# Swap by swap: a nanobody against a nucleotidyltransferase domain

The target, a nucleotidyltransferase domain-containing protein from Bacteroidota: MLDLHPDHRAEVRRILAERVPGAKAWAFGSRAKGTARRFSDLDLAIDAGSELDLATLADLRHAFQESDLPMSVDLLDLRAVRPPFRRRVQQEQVPI

The starting nanobody: QVQLVETGGGLVQAGGSLRLSCAASGNIKDIYQMGWFRQAPGKQRELVAAIRKDGSTKYADSVKGRFTISRDNTKGSVYLQMNSLKPEDTAVYYCAALALDPYGGPKQYWGRGTQVTVSS

Co-folded model of the target and the binder:
Amino acid sequence: MLDLHPDHRAEVRRILAERVPGAKAWAFGSRAKGTARRFSDLDLAIDAGSELDLATLADLRHAFQESDLPMSVDLLDLRAVRPPFRRRVQQEQVPI
Amino acid sequence: QVQLVETGGGLVQAGGSLRLSCAASGNIKDIYQMGWFRQAPGKQRELVAAIRKDGSTKYADSVKGRFTISRDNTKGSVYLQMNSLKPEDTAVYYCAALALDPYGGPKQYWGRGTQVTVSS
């Protein structure tokens, strides 16, 4: 179950659709496990079919920083992580 | 960990050329992308050029046809050949890298920057 306000979920989806169209995304960490606190970061996993480049990652981080979201968004590129960590994320991740 | 050191900046007249170099040290085998950003006074840092391990490149529109990024995978070095320089290319140029991390998502590293000044 995703511990994220629907308005915030919609804003995340809007930014992703604009900046990385066609990418798949999930929440993981505390908000996916139901242990989040009010100001917990949003851990956001992204699969764009290939590794995100320098420009795209910088652009996404900037877009989330400039958004109205009340928490920080920690971006994880699922294509650029080692397998043990990827498996751990995939065990707990919830679609956004 | 990865450390990045830029060299090759300086003062050049418009129309001139410079070649920037960025040396990476540390766990360079984990680097999967490298590139150059620049920041002019009063402006946001912007991508100039990037290169992946497979050699594929990306350039800002403002530098296409004038700048060329290249790399030496064995040395962990990346280079930016800057031709036909214009005063609007004046900025601090930063080397950047993305590297795999065994315990989390990709780490992003930055160099200290090197000044490029193009006089008219």

Residues are numbered sequentially along each chain, without an antibody numbering scheme. All structures and binding effects here are model predictions, and none was measured.

The site centered on target helix residues L54, A55, L57 and A58, with acidic E51 and D53, basic R61 and loop residue A80 nearby. The nanobody's framework F37 and L47 and CDR3 L98 covered the helix, while its CDR2 R52 and K58 formed salt bridges with the two acids. Each trial altered the best nanobody so far, called the incumbent.

## 1. S56→I

Per the model, binding moved downward after S56→I in CDR2. The serine had no steady target contact, and the variant could not be placed confidently, so contacts did not explain the drop. The starting design stayed.

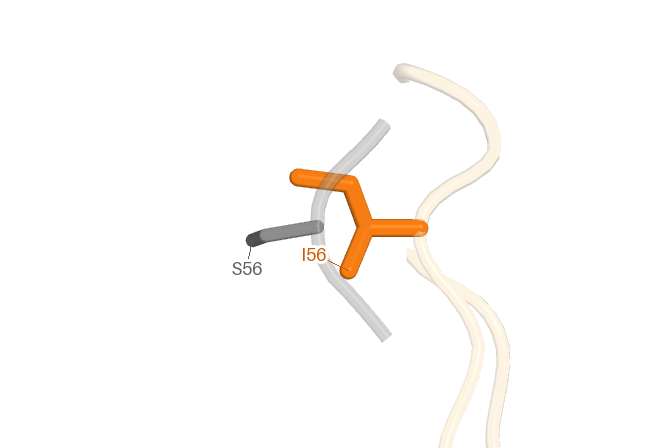
S56→I, with the old side chain gray and the new one orange; target residues, blue in close-ups, are too distant to appear here. The close-ups each come from a single predicted structure, whose polar contacts are dashed; the description keeps to bonds found in a majority of the models.

## 2. Y103→L and P106→D

The predicted effect of Y103→L and P106→D, both in CDR3, was negative. Y103 had only grazed target F85, while P106 rested against target D77 and A80. The variant's pose was uncertain. An aspartate near target D77 might have been repelled, but neither swap was tested alone. Both were dropped.

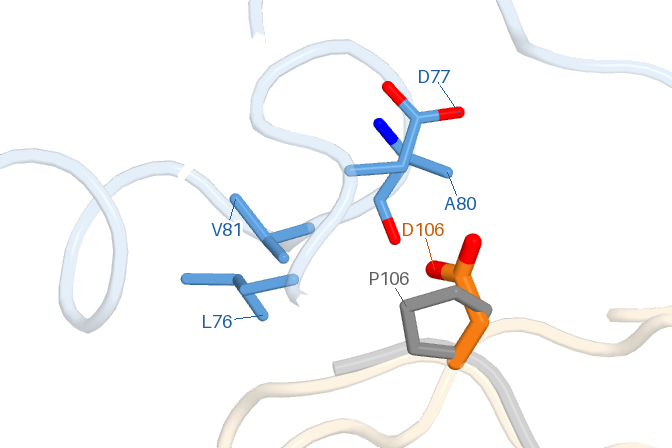
P106→D, overlaid on the earlier pose beside target L76, D77, A80 and V81.

## 3. Q33→E and G105→F

With Q33→E and G105→F, modelled affinity came out ahead of the incumbent. In CDR1, E33 preserved the glutamine's contacts with target D53 and L54, including a hydrogen bond to the L54 backbone. In CDR3, F105 settled against target L76, V81 and F85, which glycine had scarcely reached.

Covering that hydrophobic patch plausibly helped, though the credit could not be divided, and binder Q44 also gained a hydrogen bond to target H62. Both swaps were kept.

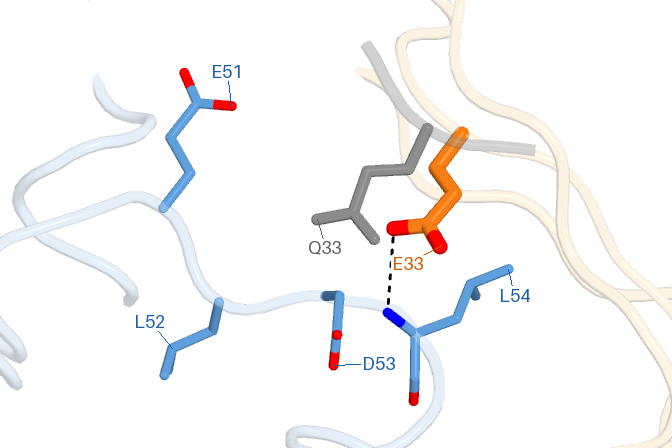
Q33→E beside target E51, L52, D53 and L54.

## 4. P106→A and Q108→V

After P106→A and Q108→V in CDR3, computed binding moved upward. P106 had lain against target L76, D77, A80 and V81. A106 instead touched target L57 and made a backbone-to-backbone hydrogen bond with target L75, perhaps because alanine has the backbone NH that proline lacks.

V108 traded glutamine's hydrogen bonds to target L54 and R61 for packing across L54, L57, A58 and R61, a largely nonpolar helix face. The pair was carried forward.

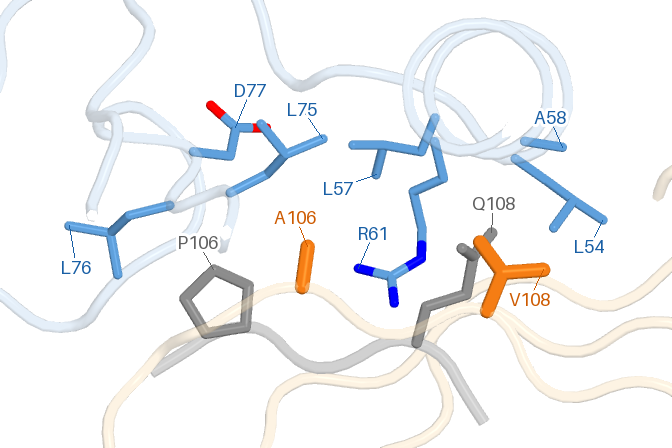
P106→A and Q108→V with target L54, L57, A58, R61 and L75 to D77.

## 5. Y32→V and Y103→F

The modelled effect of Y32→V and Y103→F was about neutral. V32 in CDR1 lost the tyrosine's contact with target A80, and F103 merely brushed target V81 and F85. Elsewhere, binder R52 gained a salt bridge to target E51 and binder F105 shifted its contacts, so gains and losses may have cancelled. The incumbent stayed.

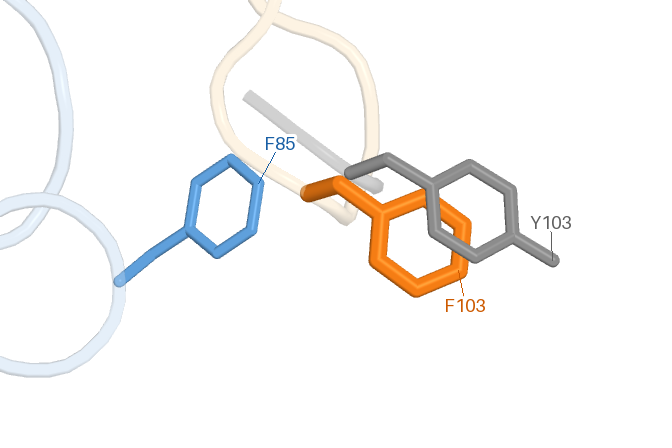
Y103→F near target F85.

## 6. Y32→I and G104→V

The variant with Y32→I and G104→V came out behind in predicted affinity. I32 also lost target A80, while V104 in CDR3 only skimmed target L76. Binder E33 lost its packing against target D53. Since the A80 contact had also vanished in the neutral trial 5, losing glycine's flexibility may have mattered here. Neither swap was kept.

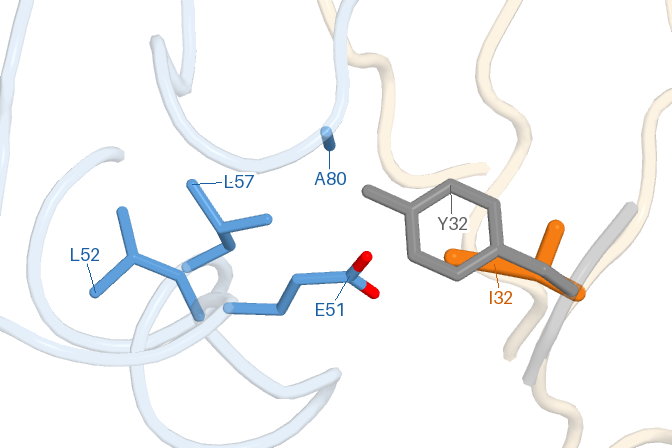
Y32→I with target E51, L52, L57 and A80.

## 7. P102→M and A106→M

Per the model, P102→M and A106→M moved binding downward. In CDR3, M102 lost the proline's faint touch on target F85. M106 reached target A80 but gave up the L57 contact and the backbone bond to L75. Losing that bond was a plausible cost, and the incumbent held.

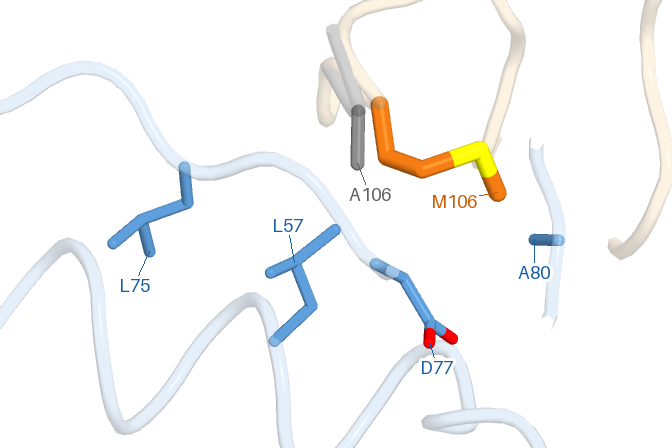
A106→M with target L57, L75, D77 and A80.

## 8. F105→L

The computed effect of F105→L was strongly negative. The phenylalanine had spanned target F28, D43, D74, L75 and L76, whereas leucine reached only L76. Binder A106 also lost its backbone bond to target L75. In this design, the broad ring may have helped hold the loop in place. F105 stayed.

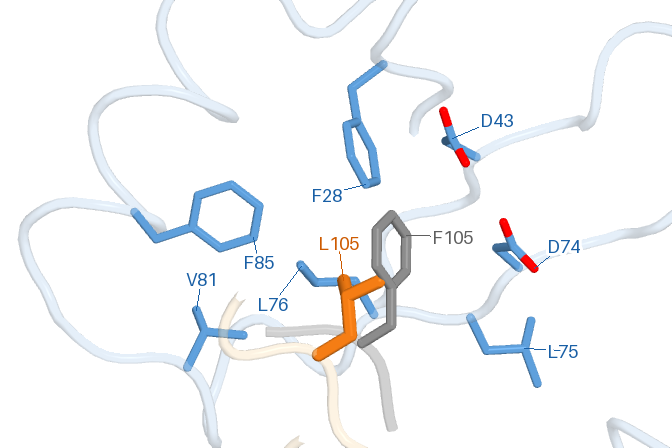
F105→L among target F28, D43, D74, L75, L76, V81 and F85.

## 9. E33→R and P102→L

With E33→R and P102→L, predicted affinity came out far behind, and no reliable pose emerged. E33 had sat against target D53 and hydrogen-bonded to the L54 backbone, while P102 hardly met the target. Arginine's side chain cannot accept a hydrogen bond as glutamate and glutamine can, which made it a suspect, though removing the proline could also have loosened CDR3. Both were discarded.

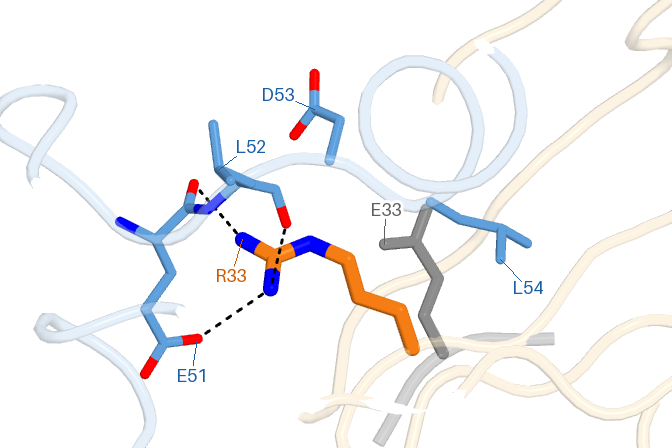
E33→R beside target E51, L52, D53 and L54.

## 10. Y103→R

Modelled binding moved upward after Y103→R. Tyrosine had grazed target F85, and arginine only grazed F85 and D43, so packing explained little. A positive charge may have suited the nearby target acids D43 and D74. R103 joined the incumbent.

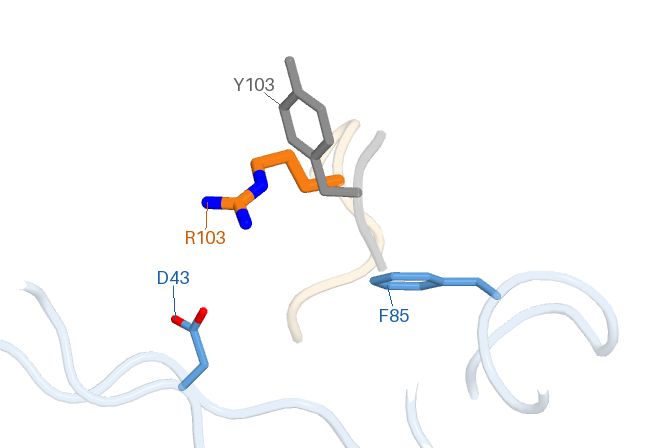
Y103→R near target D43 and F85.

## 11. L98→I

The predicted effect of L98→I was strongly negative. Both side chains contacted target D53, L54 and L57, and the only loss was between binder V108 and target A58. Isoleucine branches closer to the backbone and may have fitted less comfortably, but the contacts did not account for so large a drop. L98 stayed.

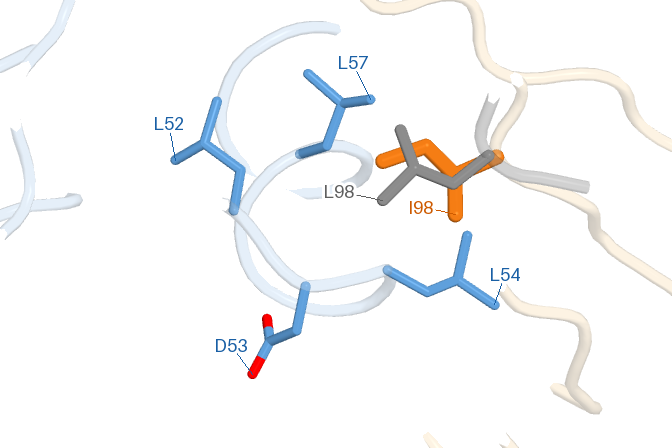
L98→I against target L52, D53, L54 and L57.

## 12. K58→H

The K58→H variant came out behind in computed affinity. The CDR2 lysine had formed a salt bridge with target D53, while histidine found no lasting partner, probably because it is shorter and mostly uncharged. K58 was retained.

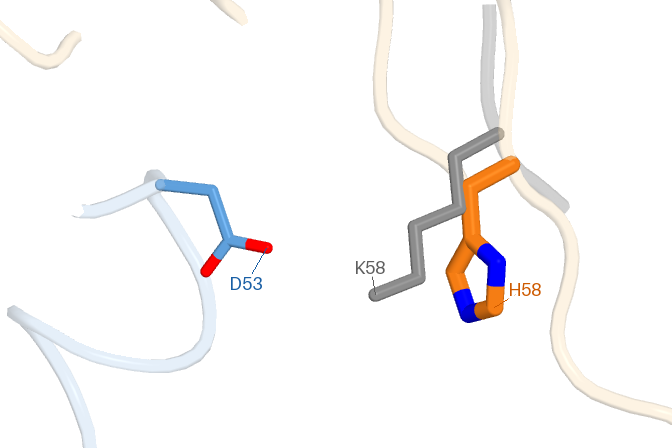
K58→H near target D53.

## 13. F105→L

When F105→L was tried on the incumbent carrying R103, predicted binding moved neither clearly up nor down. Leucine held target D74 and L76 but lost F28, D43 and L75. Unlike in trial 8, binder A106 kept its backbone bond to target L75. The backgrounds differed only at position 103, suggesting that arginine made the loop less dependent on the ring. The incumbent kept F105.

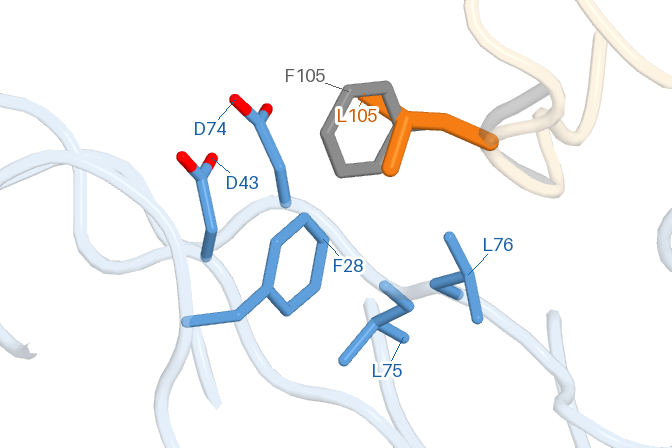
F105→L among target F28, D43, D74, L75 and L76.

## 14. A106→I and V108→L

The modelled effect of A106→I and V108→L was negative. I106 kept the bond to target L75, added one to R61, and packed against L57, L75, L76 and D77. L108 gained target R61 but lost L54 and L57, and binder L98 and F105 also shed contacts. The extra bulk may have disturbed a close fit. Neither swap was kept.

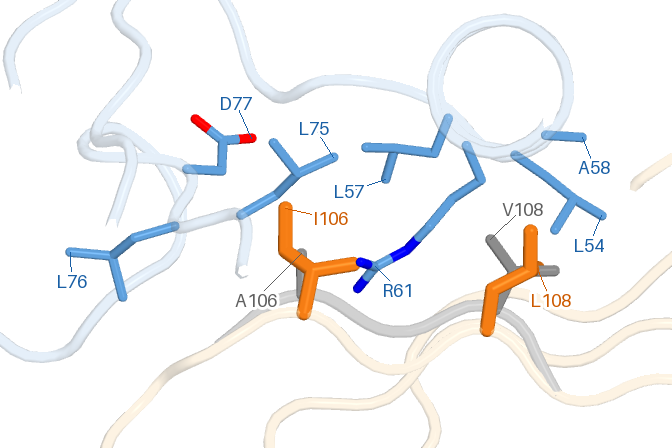
A106→I and V108→L with target L54, L57, A58, R61 and L75 to D77.

## 15. D30→S

The D30→S variant came out ahead in predicted affinity. In CDR1, aspartate had formed a salt bridge with target R82, while serine made no steady contact, so the contacts did not explain the gain. Less negative charge near an acid-rich site may have helped. S30 was carried forward.

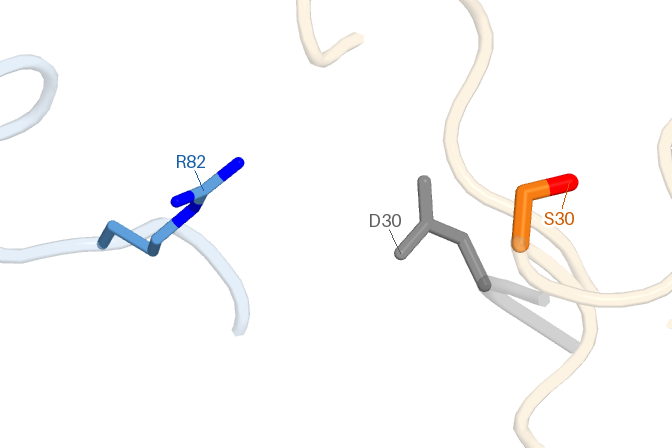
D30→S near target R82.

## 16. R103→N and V108→R

After R103→N and V108→R, computed binding moved sharply downward, and the model could not settle on a pose. In the incumbent, R103 by now formed a salt bridge with target D74, and V108 covered target L54, L57 and A58. Removing the first charge or placing a new one on that nonpolar patch could each have hurt. Both swaps were dropped.

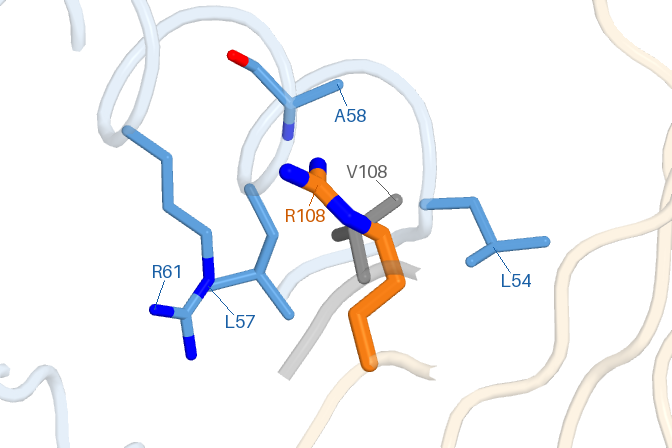
V108→R with target L54, L57, A58 and R61.

## The final design and what the target wants

The best design came from trial 15 and carried D30→S, Q33→E, Y103→R, G105→F, P106→A and Q108→V. It was predicted to bind far better than the start, with a confidently modelled interface.

Its sequence: QVQLVETGGGLVQAGGSLRLSCAASGNIKSIYEMGWFRQAPGKQRELVAAIRKDGSTKYADSVKGRFTISRDNTKGSVYLQMNSLKPEDTAVYYCAALALDPRGFAKVYWGRGTQVTVSS

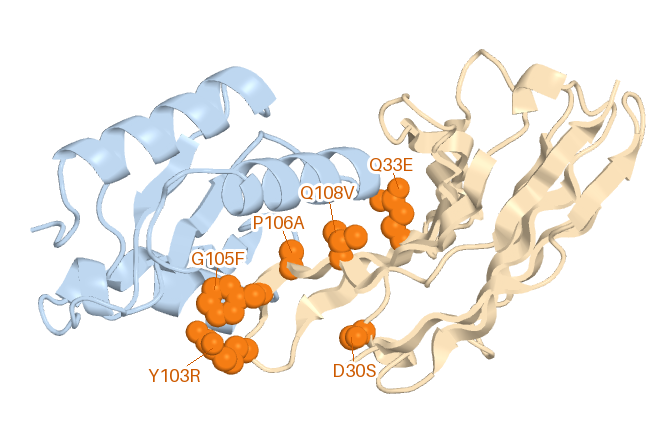
The final complex, with the target pale blue, the binder pale orange and the changed side chains as orange spheres.

The predictions favored closely fitting hydrophobic side chains over the target's L54 to A58 helix face: binder F37, L47, L98 and V108, with leucine strongly preferred to isoleucine at 98. Beside the helix, they favored a hydrogen-bond acceptor at binder 33 for the target L54 backbone, and binder R52 and K58 opposite target E51 and D53.

Along the target's D74 to L76 strand, they favored a positive charge at binder 103, a small residue at 106 whose backbone could pair with target L75, and phenylalanine at 105, where leucine was tolerated only alongside R103. Variants with arginine at binder 33 or 108, added bulk or an acid at 106, or histidine at 58 fared worse in the model and look best avoided, although only the last was tested alone.